# Interface edits in a nanobody directed at a streptococcal UPF0342 protein

The binder covered a largely helical surface of the UPF0342 protein MGAS2096_Spy0691 from Streptococcus pyogenes. On this surface, nonpolar phenylalanine, isoleucine and methionine side chains lay among polar glutamines and glutamates. The starting design, a 120-residue nanobody, placed its CDR3 loop against the helices and its framework against a methionine-bearing loop. Every structure and every change in binding described here was computed rather than measured.

Target sequence: MSQEIYDYANQLERAVRALPEYQKVLEVKEAIQADASASELFDEFVAMQEKIQGMMQSGQMPTAEEQTSIQELSQKIEANDQLKAYFEAQQALSVYMSDIERIVFAPLKDLVK

Starting nanobody: EVQLVESGGGVVQPGRSLRLSCAASGFTISSYDMHWVRQAPGKGLEWIGWIEKSGSTGYNPSLKSLVTISRDDSTNTLYLQMNSLRAEDTAIYYCARGHELLGPYFPEYWGKGTLVTVSS

Predicted structure:
């Protein structure tokens, strides 16, 4: 009964891991970690994202100099085949996850209509 | 050509509400994360909030109760609803498009802005 809903959730988790899009993200992430220049660029992206996220949480936006750095980093990423493939795969996977989220939460939305 | 054109600014009295529009052309607005940002006289840029591709919104905590972001996919237009306006809400209001690949933390294109003056 209520145990069955968790069985369905576990089945969904396994199905997500089986998606070609999910497997592609794992494949490219491993390739990035094995390449020193790609790994360094990925670390640079993570650091910049965390900085901007923190700024936005305090109601701030990047300065003109920071925006220039963001643009330069974006260009480096788009020029790196492995990083570009990583973000393209993440984007494809996020479409699946957004659809699943919408479906899973539809009953809750119905309760407040 | 990607274009973002804000409108709806002007002089309003304190306590009133105002809705700003951002007309997008050259891309489909629902395919990108979109931002509203403002700049008060003599101050830096202040993030107001965003609407994600999915339609989910996030807001600057200090403004969350005063603003609402929405979008109309059929007219390719982003909206900012502002309530209970105060003199400190006087600013140039910009919309911006998030990066196609890197997501909302990396705005790529900006509008020219629309001025809102809150004055009695």
């Amino acid at each position: 009964m209520s145990q069955e809903i968790y069985d369905y959730a576990n089945q969904l988790e396994r199905a997500v891991r089986a998606l070609p899009e999910y497997q592609k993200v794992l494949e490219v992430k491993e390739a990035i970690q094995a390449d020193a220049s790609a790994s360094e660029l990925f670390d640079e992206f993570v650091a910049m994202q965390e900085k901007i996220q923190g700024m936005m949480q305090s109601g701030q936006m990047p300065t003109a100099e920071e925006q220039t750095s963001i643009q330069e980093l974006s260009q480096k990423i788009e020029a790196n085949d492995q990083l570009k493939a990583y973000f393209e795969a993440q984007q494809a996977l996020s479409v699946y996850m957004s659809d699943i989220e919408r479906i899973v939460f539809a009953p809750l939305k119905d309760l407040v209509k | 050509e990607v274009q973002l054109v804000e409108s709806g600014g002007g002089v309003v009295q304190p306590g009133r509400s105002l809705r700003l529009s951002c007309a997008a052309s050259g891309f489909t607005i629902s395919s990108y994360d979109m931002h509203w940002v403002r700049q008060a006289p003599g101050k830096g840029l202040e993030w107001i909030g965003w609407i994600e591709k999915s339609g989910s919104t996030g807001y600057n905590p200090s403004l969350k109760s005063l603003v609402t972001i929405s979008r109309d996919d059929s007219t390719n237009t982003l909206y900012l609803q502002m309530n209970s306006l105060r003199a400190e809400d006087t600013a140039i209001y910009y919309c911006a498009r998030g990066h196609e690949l890197l997501g909302p933390y990396f705005p790529e294109y900006w509008g020219k802005g629309t001025l809102v003056t809150v004055s009695s």

Residues are numbered sequentially along each chain, not by an antibody scheme. All edits were made to the binder's current lead, and target residues are always labelled as such.

## 1. Lys53→Ser, Ser54→Tyr, Leu102→Trp

In CDR3, Leu102 lay against target Phe45, Ser74, Ile77 and Phe87. In CDR2, Lys53 grazed target Gln91 and Ser54 had no lasting contact. As a result of these edits, much predicted affinity was lost. No reliable pose emerged, possibly because tryptophan was too bulky for the leucine's site.

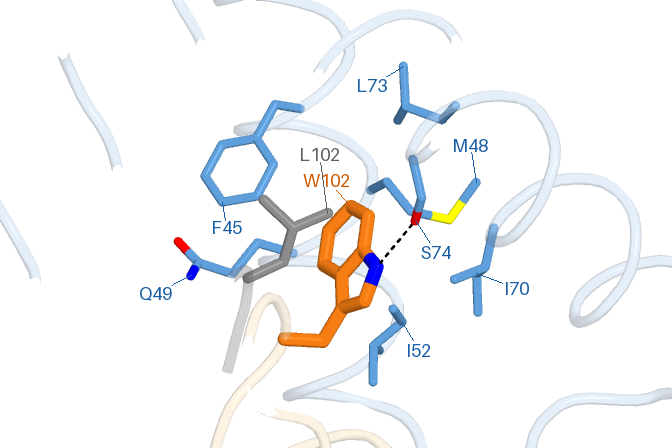
Leu102→Trp is shown with the old side chain in gray, the new in orange, and target residues including Phe45 and Ser74 in blue. Throughout, dashed lines are the polar contacts of just the one model drawn; the description keeps to bonds found in a majority of the models.

## 2. Leu101→Gly, Tyr105→Phe, Pro107→Leu

Within CDR3, Leu101 touched target Lys84, Phe87 and Glu88; Tyr105 lay along target Gln49, Ile52, Gln53 and Met56; and Pro107 brushed target Met61. It seemed from the prediction that this variant bound far less strongly than the current lead. It could not be placed with confidence. Glycine may have both removed packing surface and loosened the loop.

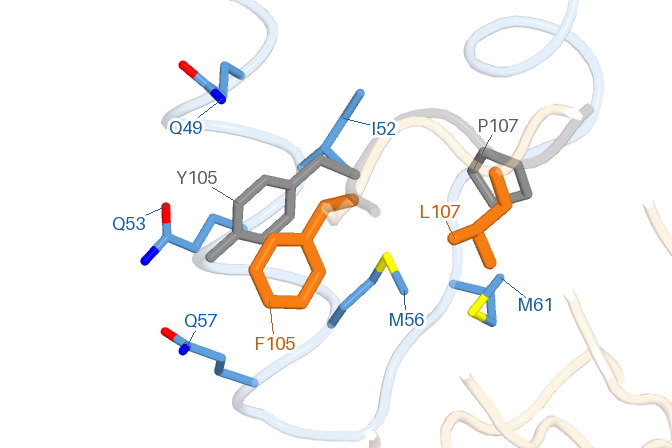
Tyr105→Phe and Pro107→Leu are shown with target Ile52, Gln53, Met56 and Met61.

## 3. His35→Ile, Trp50→Tyr, Tyr105→Asn

His35 in CDR1 shared target Met56 with Tyr105, while Trp50 in CDR2 had no stable partner. The variant was predicted to bind worse. Its pose was uncertain, but a small, polar asparagine would plausibly cover less of the helix than an aromatic ring.

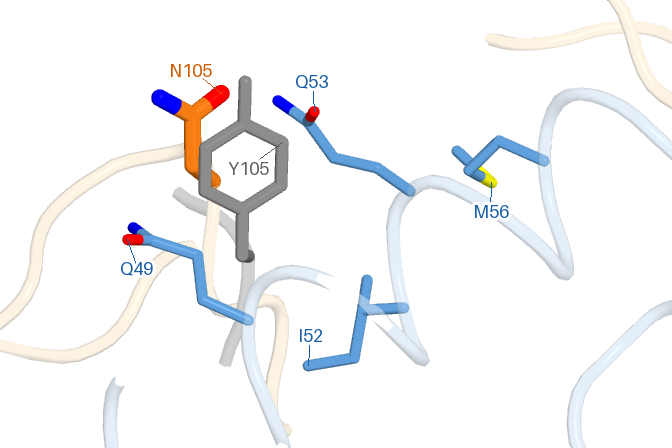
Tyr105→Asn is shown with target Gln49, Ile52, Gln53 and Met56.

## 4. Leu101→Gly, Pro104→Gly

Leu101 rested on the helix bearing target Phe87, and nearby Pro104 only skimmed target Met56. The modelled effect on binding was a sharp reduction. No dependable pose was found, perhaps because two added glycines made CDR3 too flexible.

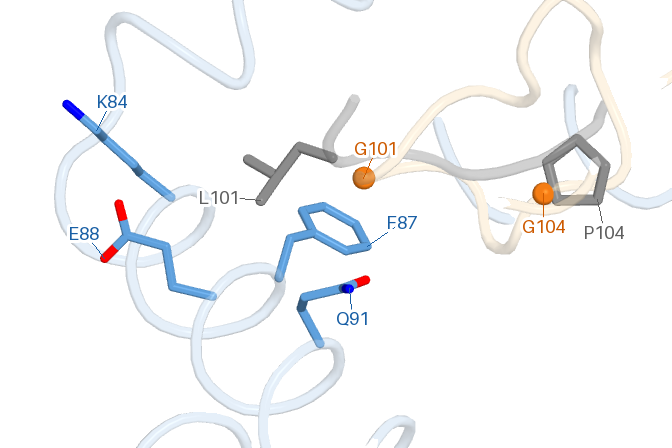
Leu101→Gly and Pro104→Gly are shown with target Lys84, Phe87 and Glu88.

## 5. Leu101→Val, Tyr105→Ser, Phe106→Val

All three old residues were packed into the interface, Phe106 against target Phe45, Met48, Gln49 and Ile70. With these edits, predicted affinity fell steeply. The binder had no clear placement, and shrinking three side chains together probably left too little nonpolar surface to bury.

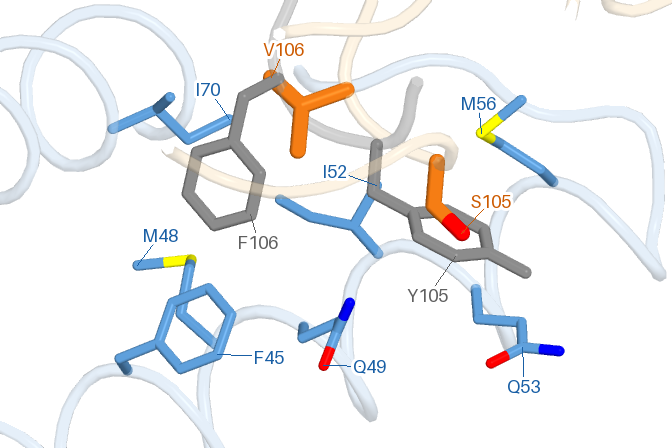
Phe106→Val and Tyr105→Ser are shown with target Phe45, Met48, Ile52 and Ile70.

## 6. Ile29→Val, Pro107→Leu

Ile29 in CDR1 made no consistent contact, and Pro107 scarcely reached target Met61. In the model, this variant seemed to bind more strongly, and it became the current lead. Leu107 packed against target Met61 and Phe106 gained target Leu73, while Val29 stayed unengaged. Fuller hydrophobic packing was the likely cause, although neither edit was tested alone.

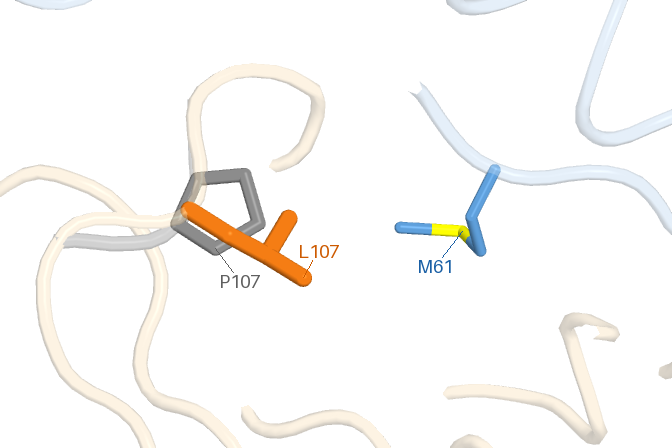
Pro107→Leu is shown with target Met61.

## 7. Glu100→Lys, Leu101→Val, Leu102→Ser

The backbone of Glu100 in CDR3 hydrogen-bonded to target Gln91, and both leucines touched target Phe87. This variant was expected to bind far worse. It yielded no trustworthy pose. Trimming both leucines may have uncovered the nonpolar patch, and any effect of the charge reversal could not be separated.

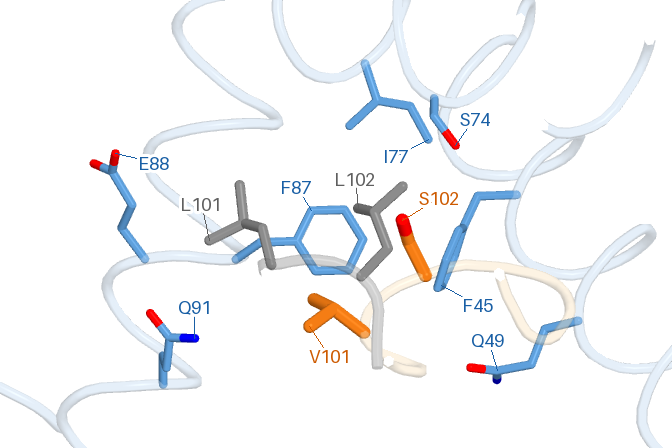
Leu101→Val and Leu102→Ser are laid onto the earlier design's pose, beside target Phe45, Ile77 and Phe87.

## 8. His35→Gly, Lys53→Tyr, Leu107→Phe

His35 lightly touched target Met56, Lys53 grazed target Gln91, and Leu107 leaned on target Met61. The computed effect was to reduce binding greatly. Without a reliable pose, the contacts offered no explanation, though glycine might have destabilized the base of CDR1 or phenylalanine fitted poorly.

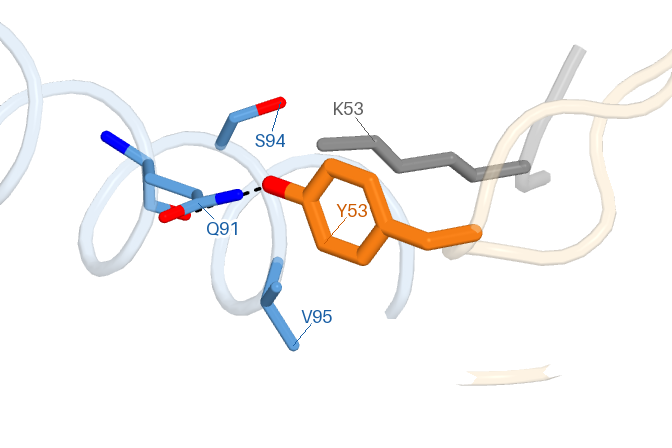
Lys53→Tyr is shown with target Gln91, Ser94 and Val95.

## 9. Trp50→Ser, Leu101→His

In the current lead, Trp50 rested on target Met56, and Leu101 on target Lys84, Phe87 and Glu88. The edits cost a large amount of predicted affinity. The complex was left unresolved, conceivably because two hydrophobic contact residues had become more polar.

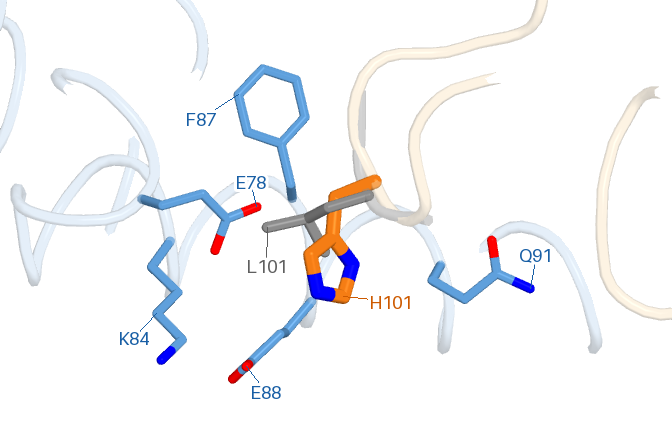
Leu101→His is shown with target Lys84, Phe87 and Glu88.

## 10. Lys53→Glu, Leu101→Trp, Phe106→His

Lys53 lay near target Gln91 and Leu101 against target Phe87, while Phe106 sat among target Phe45, Met48, Gln49, Ile52, Ile70 and Leu73. As modelled, the variant appeared to bind much less strongly. Glu53 brushed target Val95, and Trp101 spread to target Ile77, Glu78 and Gln91, but Glu100 lost its backbone hydrogen bond. His106 hydrogen-bonded to target Ser74 yet packed only against target Phe45 and Ile70. The new contacts probably could not offset a polar ring in a hydrophobic site.

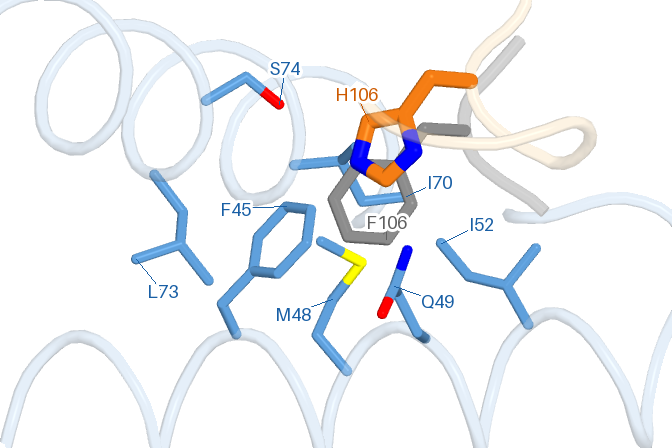
Phe106→His is shown with target Phe45, Met48, Ile70 and Ser74.

## 11. Val29→Ile, Leu101→Gly, Tyr105→Leu

Val29 had no regular partner, whereas Leu101 covered the area around target Phe87 and Tyr105 that around target Ile52. The variant was computed to bind far worse. No convincing pose formed, as in the earlier Gly101 designs, suggesting that the lost side chain mattered; removing the ring at 105 may also have contributed.

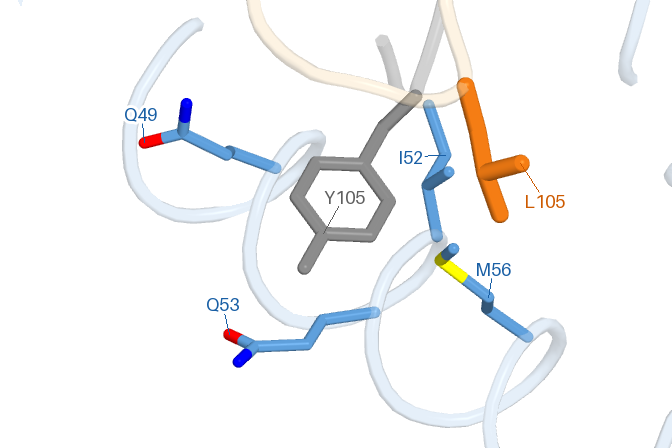
Tyr105→Leu is shown with target Gln49, Ile52, Gln53 and Met56.

## 12. Glu52→Arg, Gly98→Pro, Glu108→Thr

Neither Glu52 in CDR2 nor Gly98 in CDR3 held a steady contact, but Glu108 in CDR3 sat near the like-charged target Glu78. The predicted effect was to improve binding, and this design became the current lead. Thr108 packed against target Gln71 and made a backbone hydrogen bond to it, while framework Trp110 picked up target Gln67. Arg52 and Pro98 remained unengaged. The new contacts, a stiffer loop or reduced repulsion may have helped, although Glu100 now approached target Glu78.

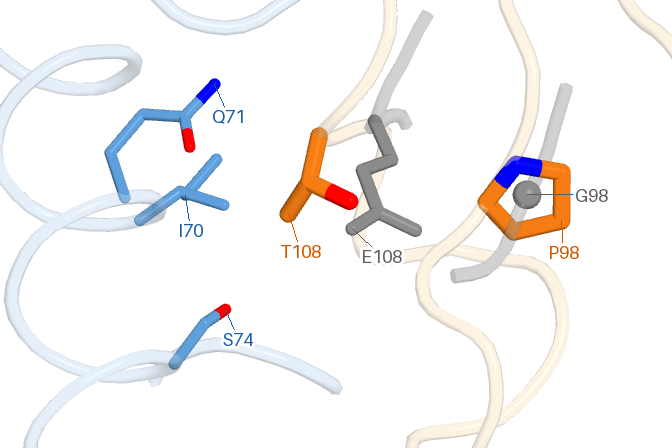
Glu108→Thr and Gly98→Pro are shown with target Ile70, Gln71 and Ser74.

## 13. Leu101→Gly, Tyr105→Phe, Thr108→Glu

Leu101 touched target Glu88, Tyr105 now also hydrogen-bonded to target Gln53, and Thr108 engaged target Gln71. As a result of the edits, modelled affinity dropped heavily. Gly101 barely reached the target, Phe105 kept the packing without the hydrogen bond, and Glu108 disengaged. His99 also lost its hydrogen bond to target Glu78. These losses likely outweighed new CDR2 contacts with target Ser98 and Glu101.

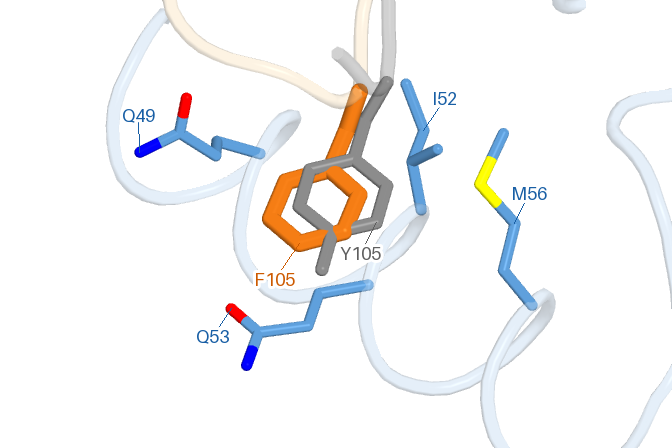
Tyr105→Phe is shown with target Gln49, Ile52, Gln53 and Met56.

## 14. Glu100→Ile, Tyr105→Val, Phe106→Leu

Glu100 bonded through its backbone to target Gln91 and lay near target Glu78, while both aromatic residues packed around target Ile52. The calculation suggested far weaker binding than for the current lead. Ile100 and Val105 lost their predecessors' hydrogen bonds, Leu106 no longer reached target Gln49 or Leu73, and Thr108 left target Gln71. Hydrophobicity alone apparently did not replace the rings, even with new CDR2 hydrogen bonds to target Ser94 and Glu101.

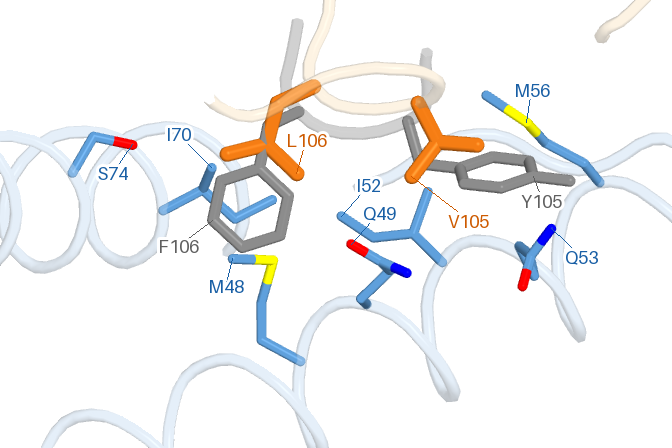
Phe106→Leu and Tyr105→Val are shown with target Met48, Ile52, Gln53 and Ile70.

## 15. Asp33→Glu, Ser56→Leu, Gly58→Asp

Asp33 in CDR1 and Ser56 and Gly58 in CDR2 all lacked persistent contacts. The variant was predicted to bind better and became the current lead. Of the new residues, only Leu56 engaged, packing against target Glu101 and Phe105. Target Glu101 also gained a salt bridge from Arg52 and a hydrogen bond from Ser54, and Lys53 hydrogen-bonded to target Ser94. This extended patch, with Glu100 no longer close to target Glu78, probably outweighed the loss of Thr108's hydrogen bond and Leu102's contact with target Phe45.

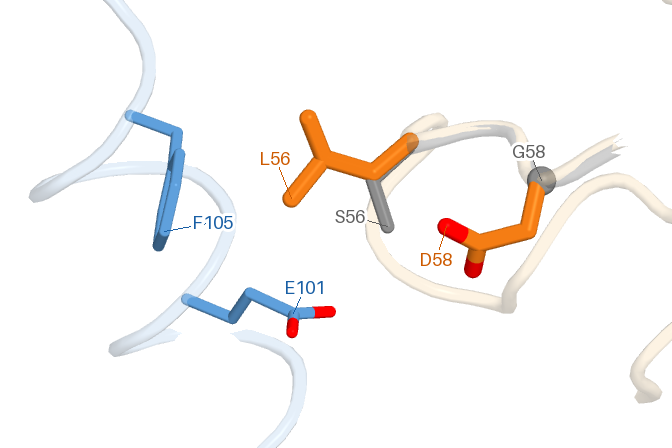
Ser56→Leu and Gly58→Asp are shown beside target Glu101 and Phe105, with the old binder laid onto the new pose.

## 16. Lys53→Arg, Leu56→Ser, Thr108→Glu

Lys53 bonded to target Ser94, Leu56 covered target Glu101 and Phe105, and Thr108 no longer had a stable partner. The expected effect on binding was a reduction. Arg53 kept the hydrogen bond and Ser56 made one to target Glu101, but the leucine's packing and the Arg52 salt bridge disappeared. A polar contact seemed a poor substitute, although Glu108 could also have contributed.

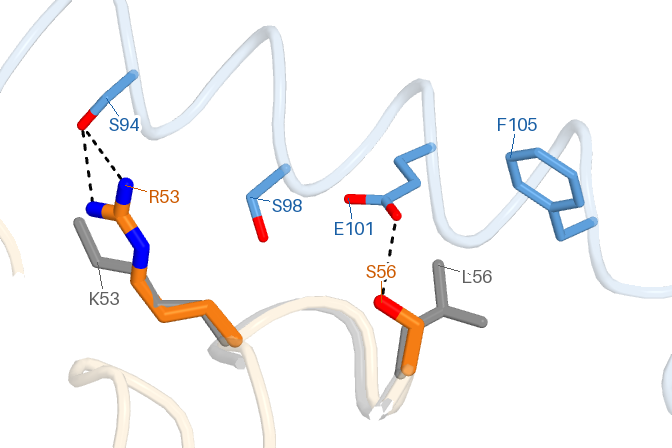
Lys53→Arg and Leu56→Ser are shown with target Ser94, Glu101 and Phe105.

## 17. Leu56→Ser, Leu107→Pro

Leu56 lay on target Glu101 and Phe105, and Leu107 now rested on target Met56. With these edits, a great deal of computed affinity was lost. Ser56 only grazed target Glu101, Pro107 only grazed target Met61, and the Arg52 salt bridge again vanished. Added packing by Trp50, His99 and Leu102 apparently did not compensate. The steeper predicted fall than in design 16 suggested a contribution from Leu107, consistent with design 6.

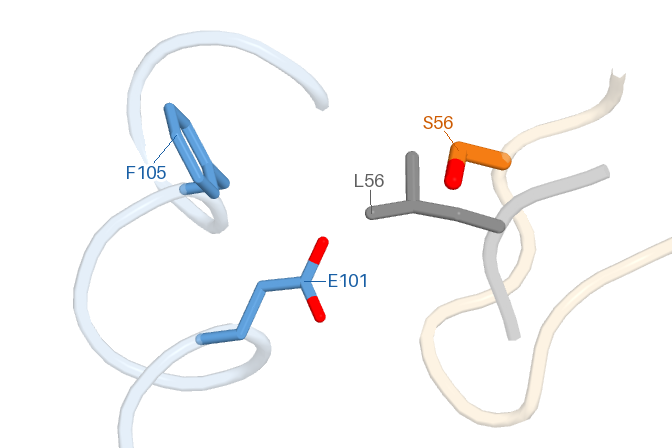
Leu56→Ser is shown with target Glu101 and Phe105.

## What the predictions favored

Design 15 was the best overall, with a confidently modelled interface and far better predicted binding than the start. It carried Ile29→Val, Asp33→Glu, Glu52→Arg, Ser56→Leu, Gly58→Asp, Gly98→Pro, Pro107→Leu and Glu108→Thr.

Final nanobody: EVQLVESGGGVVQPGRSLRLSCAASGFTVSSYEMHWVRQAPGKGLEWIGWIRKSGLTDYNPSLKSLVTISRDDSTNTLYLQMNSLRAEDTAIYYCARPHELLGPYFLTYWGKGTLVTVSS

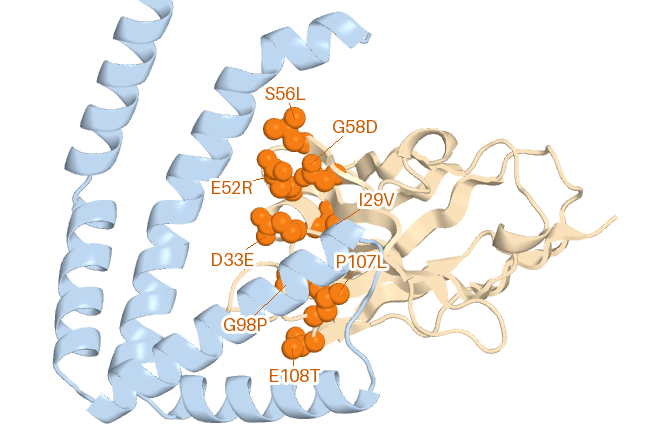
The final complex is shown with the target in pale blue, the binder in pale orange, and side chains that differ from the start as orange spheres.

Because edits always came in groups, preferences at single positions remained inferences. The predictions favored a hydrophobic CDR3, with Leu101 and Leu102 around target Phe87, Phe106 among target Phe45, Met48, Ile52, Ile70 and Leu73, and Leu107 near target Met56 or Met61. Tyr105 supplied both an aromatic face and a hydrogen bond to target Gln53. His99 and the Glu100 backbone added hydrogen bonds to target Glu78 and Gln91, and the unedited, nonpolar framework residues Val37, Leu45, Trp47 and Trp110 surrounded target Met61.

In CDR2, the predictions favored nonpolar Leu56 against target Phe105, positive Arg52 and polar Ser54 at target Glu101, and a hydrogen-bond donor at 53 for target Ser94. They disfavored designs with glycine at 101, smaller or more polar side chains at 56, 101, 102, 105 or 106, tryptophan at 101 or 102, or a return to proline at 107 or glutamate at 108.